Fitting an antibody to a helix-turn-helix surface

A surface that sets charged and polar groups beside exposed hydrophobic ones poses a double problem: a partner must cover the greasy side chains while replacing the hydrogen bonds that their neighbours made with water. A helix-turn-helix protein from the Terrabacteria group presented such a site to an antibody Fv. All structures here were computer models, and the effects on binding were predicted from them rather than measured.

Target sequence: MIKSEPRLWLIEKRGANNQQEVASKAGIDRSFYSQIENGSRNPSVNTAKKIAKALNFEWTLFFNQYGGDRQQ

Starting antibody: VH: EVQLVESGGGLVQPGGSLRLSCAASGFTFSDYDMNWVRQAPGKGLEWVGEIESKDASYTTHYAESVKGRFTISRDDSKNSLYLQMNSLKTEDTAVYYCARLVVFGVGPGGPGQGLDPWGQGTTVTVSS VL: DIVMTQTPLSLSVTPGQPASISCKSSQSLVLSNGNGFLNWVLQKPGQSPQRLIYEVSKRSSGVPDRFSGSGSGTDFTLKISRVEAEDVGVYYCMQFIEPITFGQGTKLEIK

A model of the two together, with the target as the first chain:
């Protein structure tokens, strides 16, 4: 099995906030947010928008790594 | 085999109520957002609403034309999606489809994002 | 809501000839990495809709290679290189960046 890659860019966006604070603001389960952050789960477009709003970034960042070029 | 089967359609008078069901098999139902789409006779496809996965707290969204009258729910233990339709109008007459939304294109049923699969549909007729 | 506009709404084609269907969206559906939230859906007579093309240009499993999708930004095209009798039906484009919306549909018939 190919192991999922952590979303390091999302960890940076979270910054000083803890995962519970972000999940609460986005209206999703904390363990789900954690799985999205560590790469074992993928968000829907709706969930991506909720997280992006909570952390003030463009939700499209979730989809740039899927099927596209990566930043280094 | 990834499969969706709708049921519960029928004839109902304006102002009446009806509950549709959609039975899912061949995938981990609780992982996916589920959608209802309808098609009035001779018309195109119209999105009705969605219910998000368990991990997204089962959040629902509705088309404006049905908001306040229709309620989407799911029972992950039964792999079932539901549409409760209240205060039915003649313009609600349609074939109702359930469909699974795939966003990242992985999982049962093969690669591909979008609505896949679709059920066979169940017919609702709202008439005096 | 993102408005999806298809042209033509009806198309009559001699078997073996090409067909082309246009879909325009009111907002961009394609990300900077080329990833697109645009599907083509086919509904054959008497059948439920089925996904035909995903991610702008990728054929779903079992879809013949005479079907091809293309486009970027807000302009998308579905092409059938050689229309066959089994291709009759109504073709819809759809998006799922926002609450799902469909084009009006293009009815394909055989002359």

Numbering ran sequentially along each chain, with antibody residues marked VH or VL and unmarked residues belonging to the target. At the start, VH D31 and VH D55 formed salt bridges with R41, VH E52 paired with K50, and both VH E50 and VH E52 hydrogen-bonded to N46. VL L31, VL F37 and VL I97, helped by VH V103 and VH F104, covered the patch formed by V45, W59, T60 and F63. Each mutant was made from the best design so far, called the reference, and compared with it.

The first mutant combined G to F at position 105 of VH with E to Y at position 98 of VL. The glycine had no lasting target contact, and the glutamate only grazed K49. The pair was predicted to be deleterious. No reliable bound arrangement emerged, so neither new ring could be singled out as the cause.

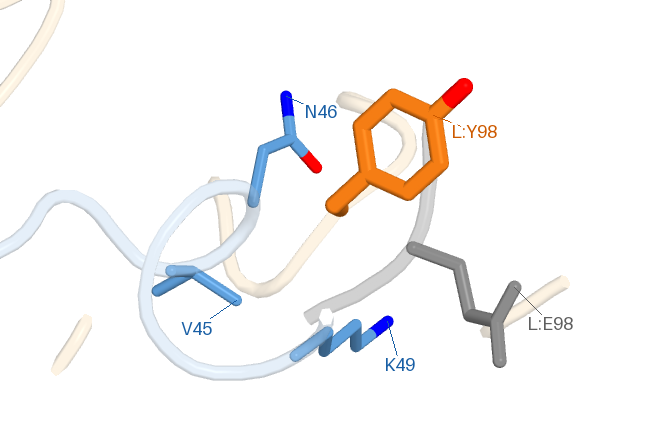
E to Y at position 98 of VL, with the old side chain gray, the new one orange, and target V45, N46 and K49 blue. Throughout, dashed lines are the polar contacts of just the one model drawn; the discussion ignores those that don't recur across predictions.

The same glycine was then replaced alone, G to R at position 105 of VH. The predicted effect was negative. The complex was again too uncertain to interpret, although this loop may have missed the flexibility of glycine in its starting surroundings.

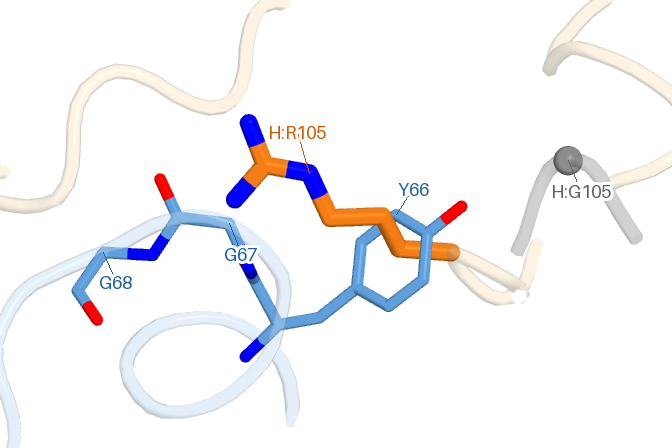
G to R at position 105 of VH, laid onto the earlier design's pose near target Y66, G67 and G68.

S to T at position 32 of VL added a methyl group to a residue that just brushed N64. This was predicted to be neutral. Threonine made the same marginal contact, and serine was kept.

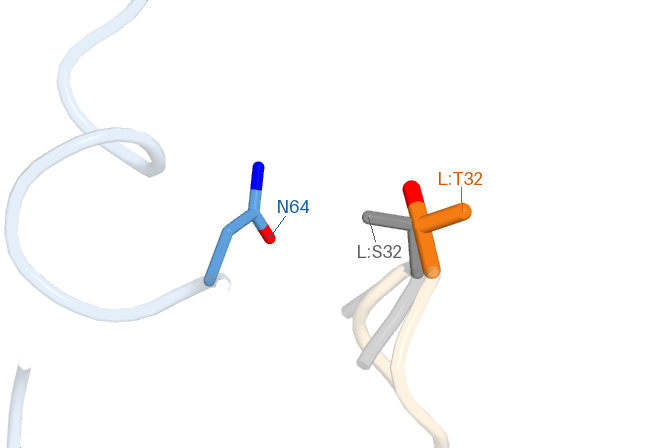
S to T at position 32 of VL, beside target N64.

Another mutant joined D to E at position 55 of VH with F to T at position 37 of VL. Besides pairing with R41, the aspartate rested on F32 and shared a backbone hydrogen bond with the like-charged D29; the phenylalanine lay against V45 and F63. Together the replacements were predicted to be harmful. No dependable pose was found, leaving lost aromatic packing and a displaced carboxylate as possible but unproven causes.

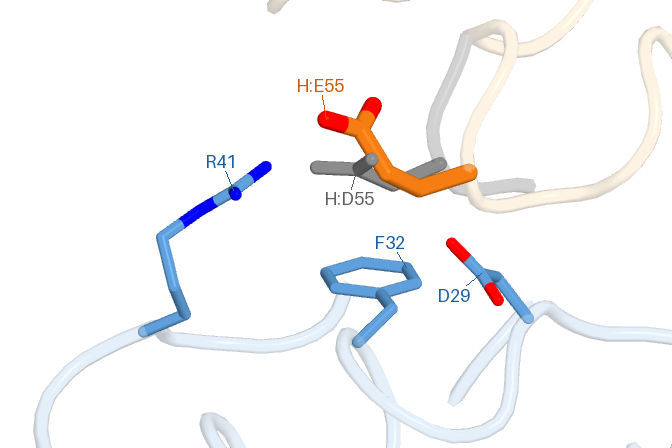
D to E at position 55 of VH, with target D29, F32 and R41.

F to A at position 96 of VL removed a ring that scarcely reached V45. The predicted effect was strongly positive, and this mutant became the reference. Alanine had equally little contact, but VH A56 gained a backbone hydrogen bond to K50 and VH P111 settled on F63. VH V103 exchanged F63 for P43, while VH F104 stopped packing against N42 and P43. Removing the bulk probably let the surrounding loops seat differently.

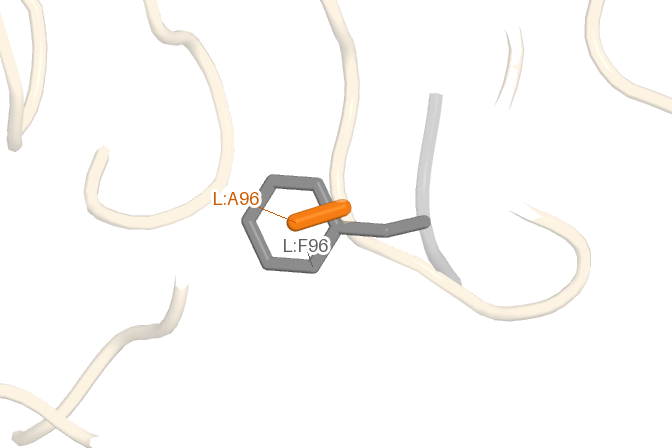
F to A at position 96 of VL, with no target residue close enough to draw.

On this background, A to D at position 56 of VH was paired with I to L at position 97 of VL. The alanine held the backbone bond to K50, and the isoleucine leaned on W59. The combination was predicted to be highly deleterious. The contacts did not explain why: both interactions survived, and aspartate added a hydrogen bond to T47 and a salt bridge with K50. The cost of stripping water from a carboxylate may have outweighed those additions.

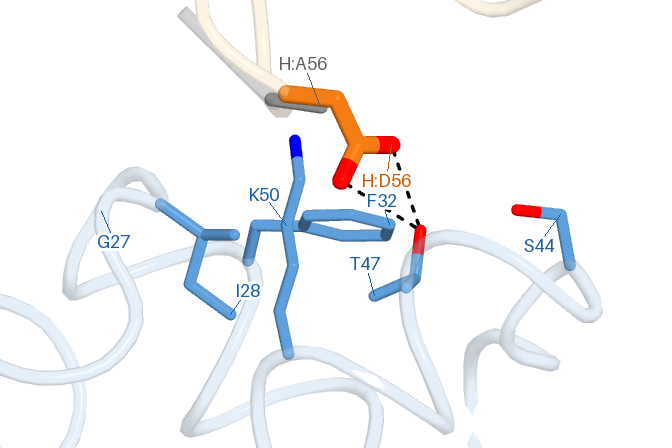
A to D at position 56 of VH, with target residues including F32, T47 and K50.

Next came D to H at position 55 of VH and N to Y at position 35 of VL. The aspartate still sat among D29, F32 and R41, whereas the asparagine had no steady partner in this reference. These replacements were predicted to be beneficial, and both were carried forward. Histidine kept the backbone bond and the F32 packing while hydrogen-bonding to D29 and R41, and tyrosine lay against F63 and Y66. Relief of the repulsion with D29, which a glutamate would not have offered, was a plausible reason, but could not be separated from the added packing.

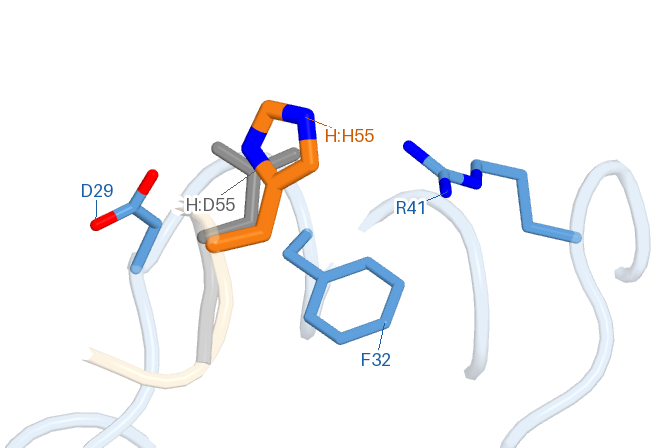
D to H at position 55 of VH, with target D29, F32 and R41.

D to Y at position 31 of VH accompanied E to W at position 98 of VL. The aspartate held R41 through a salt bridge and a backbone hydrogen bond; the glutamate by now packed against N46 and hydrogen-bonded to it and, through its backbone, to K49. A large negative effect was predicted. Tyrosine hardly reached R41, tryptophan retained only the N46 packing, and VH F104 lost a backbone bond to N42. Aromatic bulk was apparently a poor substitute for this polar network.

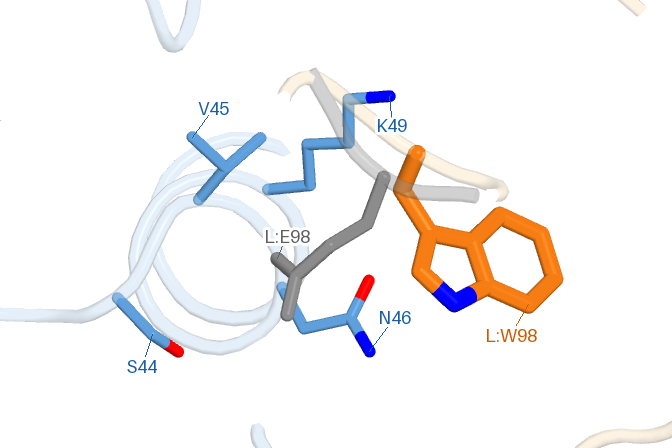
E to W at position 98 of VL, with target S44, V45, N46 and K49.

D to N at position 31 of VH neutralized that same partner of R41, while F to L at position 37 of VL replaced a ring touching V45, W59 and F63. The mutant was predicted to be harmful. Asparagine only skimmed R41, and leucine kept V45 and W59 but missed F63. Either loss could have been responsible.

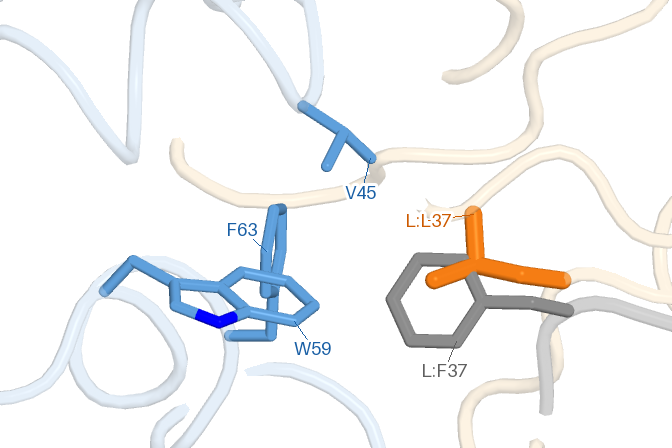
F to L at position 37 of VL, with target V45, W59 and F63.

V to F at position 106 of VH was tested with N to Y at position 33 of VL. The valine touched I2; the asparagine hydrogen-bonded to the backbone of F63, N64 and G68 and packed against N64 and G67. The predicted effect was neutral, and the reference stood. Phenylalanine found no steady contact, and tyrosine merely grazed R70. VH H61 gained packing on N46, while VH F104, VL Y35 and VL F37 lost contacts. Why these losses cost so little was unclear.

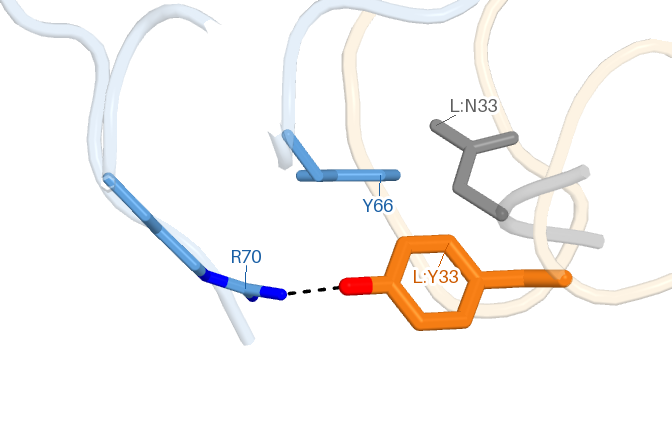
N to Y at position 33 of VL, with the old binder laid onto the new pose near target Y66 and R70.

G to R at position 105 of VH returned, now with Q to E at position 113 of VH. The glycine made a backbone hydrogen bond to N42, and the glutamine lay on S44 and V45, bonding to the latter's backbone. The pair was predicted to be helpful and entered the reference. Arginine packed against R41 despite their like charges and added a backbone-to-backbone bond with N42, while glutamate preserved the glutamine's contacts. VH P108 also reached I2, and the backbone of VL I97 bonded to K49. Since arginine alone had been unfavorable, its fit presumably depended on the glutamate or on the replacements adopted in between.

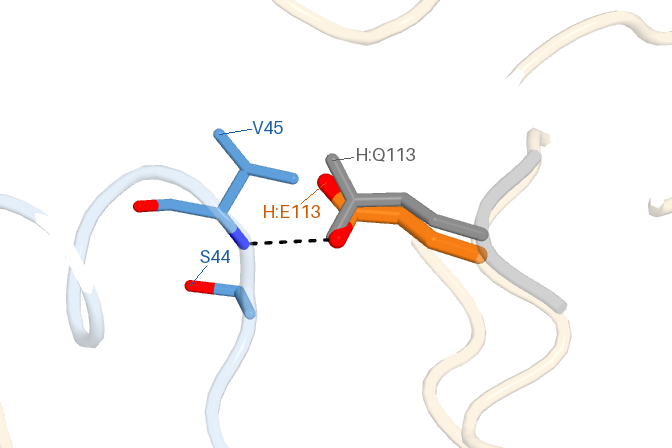
Q to E at position 113 of VH, with target S44 and V45.

Within VL, Y to N at position 35 was combined with I to A at position 97. The tyrosine covered F63 and Y66; the isoleucine touched W59 and made the backbone bond to K49. The change was predicted to be harmless but no improvement, and was not kept. Asparagine bonded to the F63 backbone, and alanine held K49 but left W59. VH R105 lost its bonds to N42 but also its close approach to the charge of R41. New contacts from VL L31 and VL S32 to N64 may have helped balance the losses.

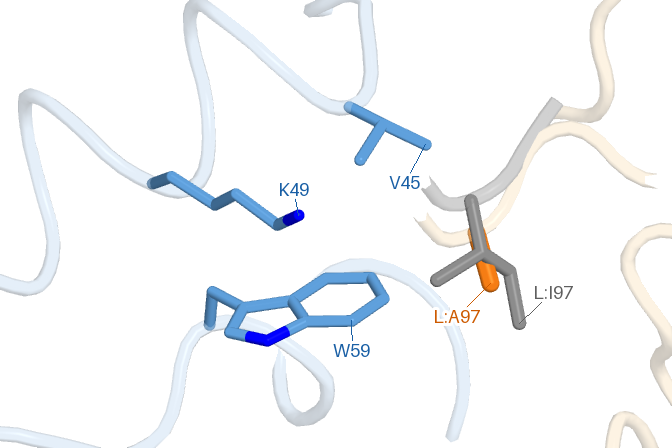
I to A at position 97 of VL, with target V45, K49 and W59.

S to H at position 57 of VH enlarged a residue hydrogen-bonded to the backbone of G27. The predicted effect was negligible, so serine stayed. Histidine kept that bond, packed against G27 and I28, and bonded to D29, but VH H55 lost a hydrogen bond to D29. The two histidines seemed to compete for the same partner.

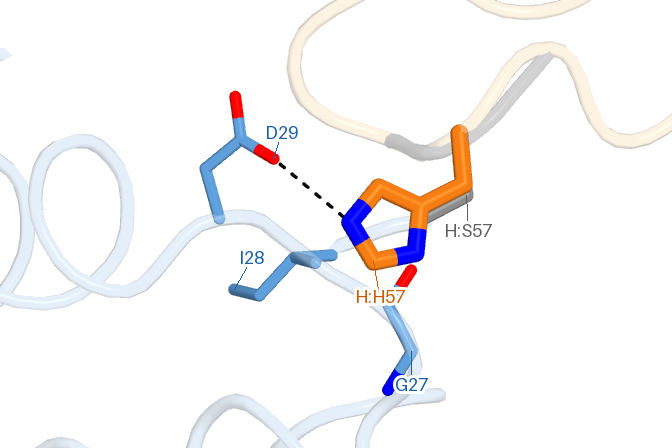
S to H at position 57 of VH, with target G27, I28 and D29.

L to I at position 31 of VL moved the branch point of a side chain resting on T60 and F63. It was predicted to be neutral and was not adopted. Isoleucine covered the same residues, suggesting that either shape served.

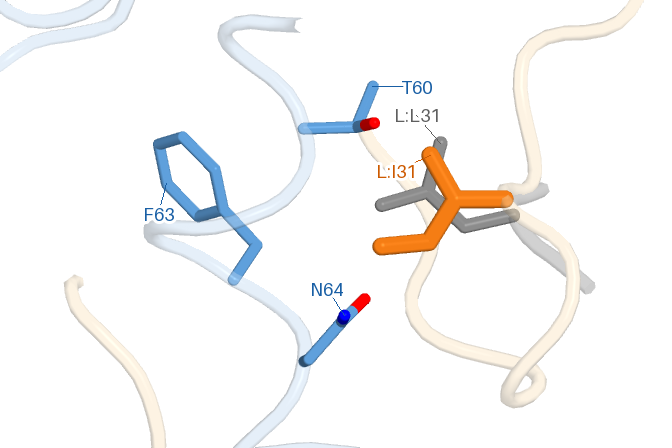
L to I at position 31 of VL, with target T60, F63 and N64.

S to A at position 57 of VH removed the hydroxyl from the serine bonded to G27. The prediction was again neutral, leaving the reference unchanged. Alanine made only glancing contact with G27, so the hydrogen bond probably contributed little.

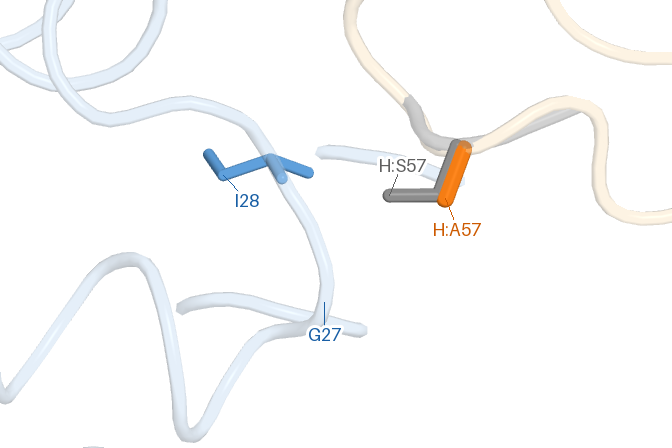
S to A at position 57 of VH, with target G27 and I28.

The best design therefore carried VH H55, VH R105, VH E113, VL Y35 and VL A96. Together these were predicted to be strongly beneficial relative to the start, and the interface was modelled with confidence.

Final antibody: VH: EVQLVESGGGLVQPGGSLRLSCAASGFTFSDYDMNWVRQAPGKGLEWVGEIESKHASYTTHYAESVKGRFTISRDDSKNSLYLQMNSLKTEDTAVYYCARLVVFRVGPGGPGEGLDPWGQGTTVTVSS VL: DIVMTQTPLSLSVTPGQPASISCKSSQSLVLSNGYGFLNWVLQKPGQSPQRLIYEVSKRSSGVPDRFSGSGSGTDFTLKISRVEAEDVGVYYCMQAIEPITFGQGTKLEIK

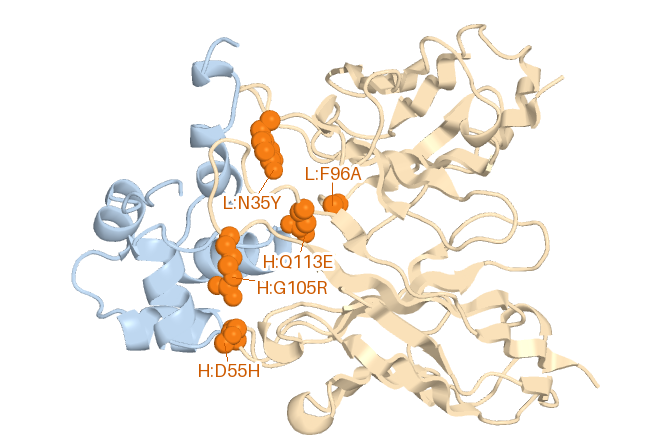
The whole final complex, with the target pale blue, the binder pale orange, and side chains that differ from the start as orange spheres.

On the polar side of this target, the predictions favored keeping VH D31 beside R41 and retaining VL E98, although both were changed only in pairs. VH E50 and VH E52, never varied, supplied acids for N46 and, in the latter case, K50. Between D29 and R41, histidine appeared to suit VH position 55 better than an acid. VH R105 and VH E113 were favored together along the stretch from R41 to V45.

Over the hydrophobic patch, the predictions favored an aromatic VL F37 spanning V45, W59 and F63, supported by an aliphatic residue at VL position 31 and by VH P111. The clearest single preference was for small alanine over phenylalanine at VL position 96, whereas VH position 57 and VL position 32 were tolerant. The predictions argued against trading the acids for bulky rings, shrinking VL F37, or assuming that an extra salt bridge, such as one from VH position 56, would strengthen binding.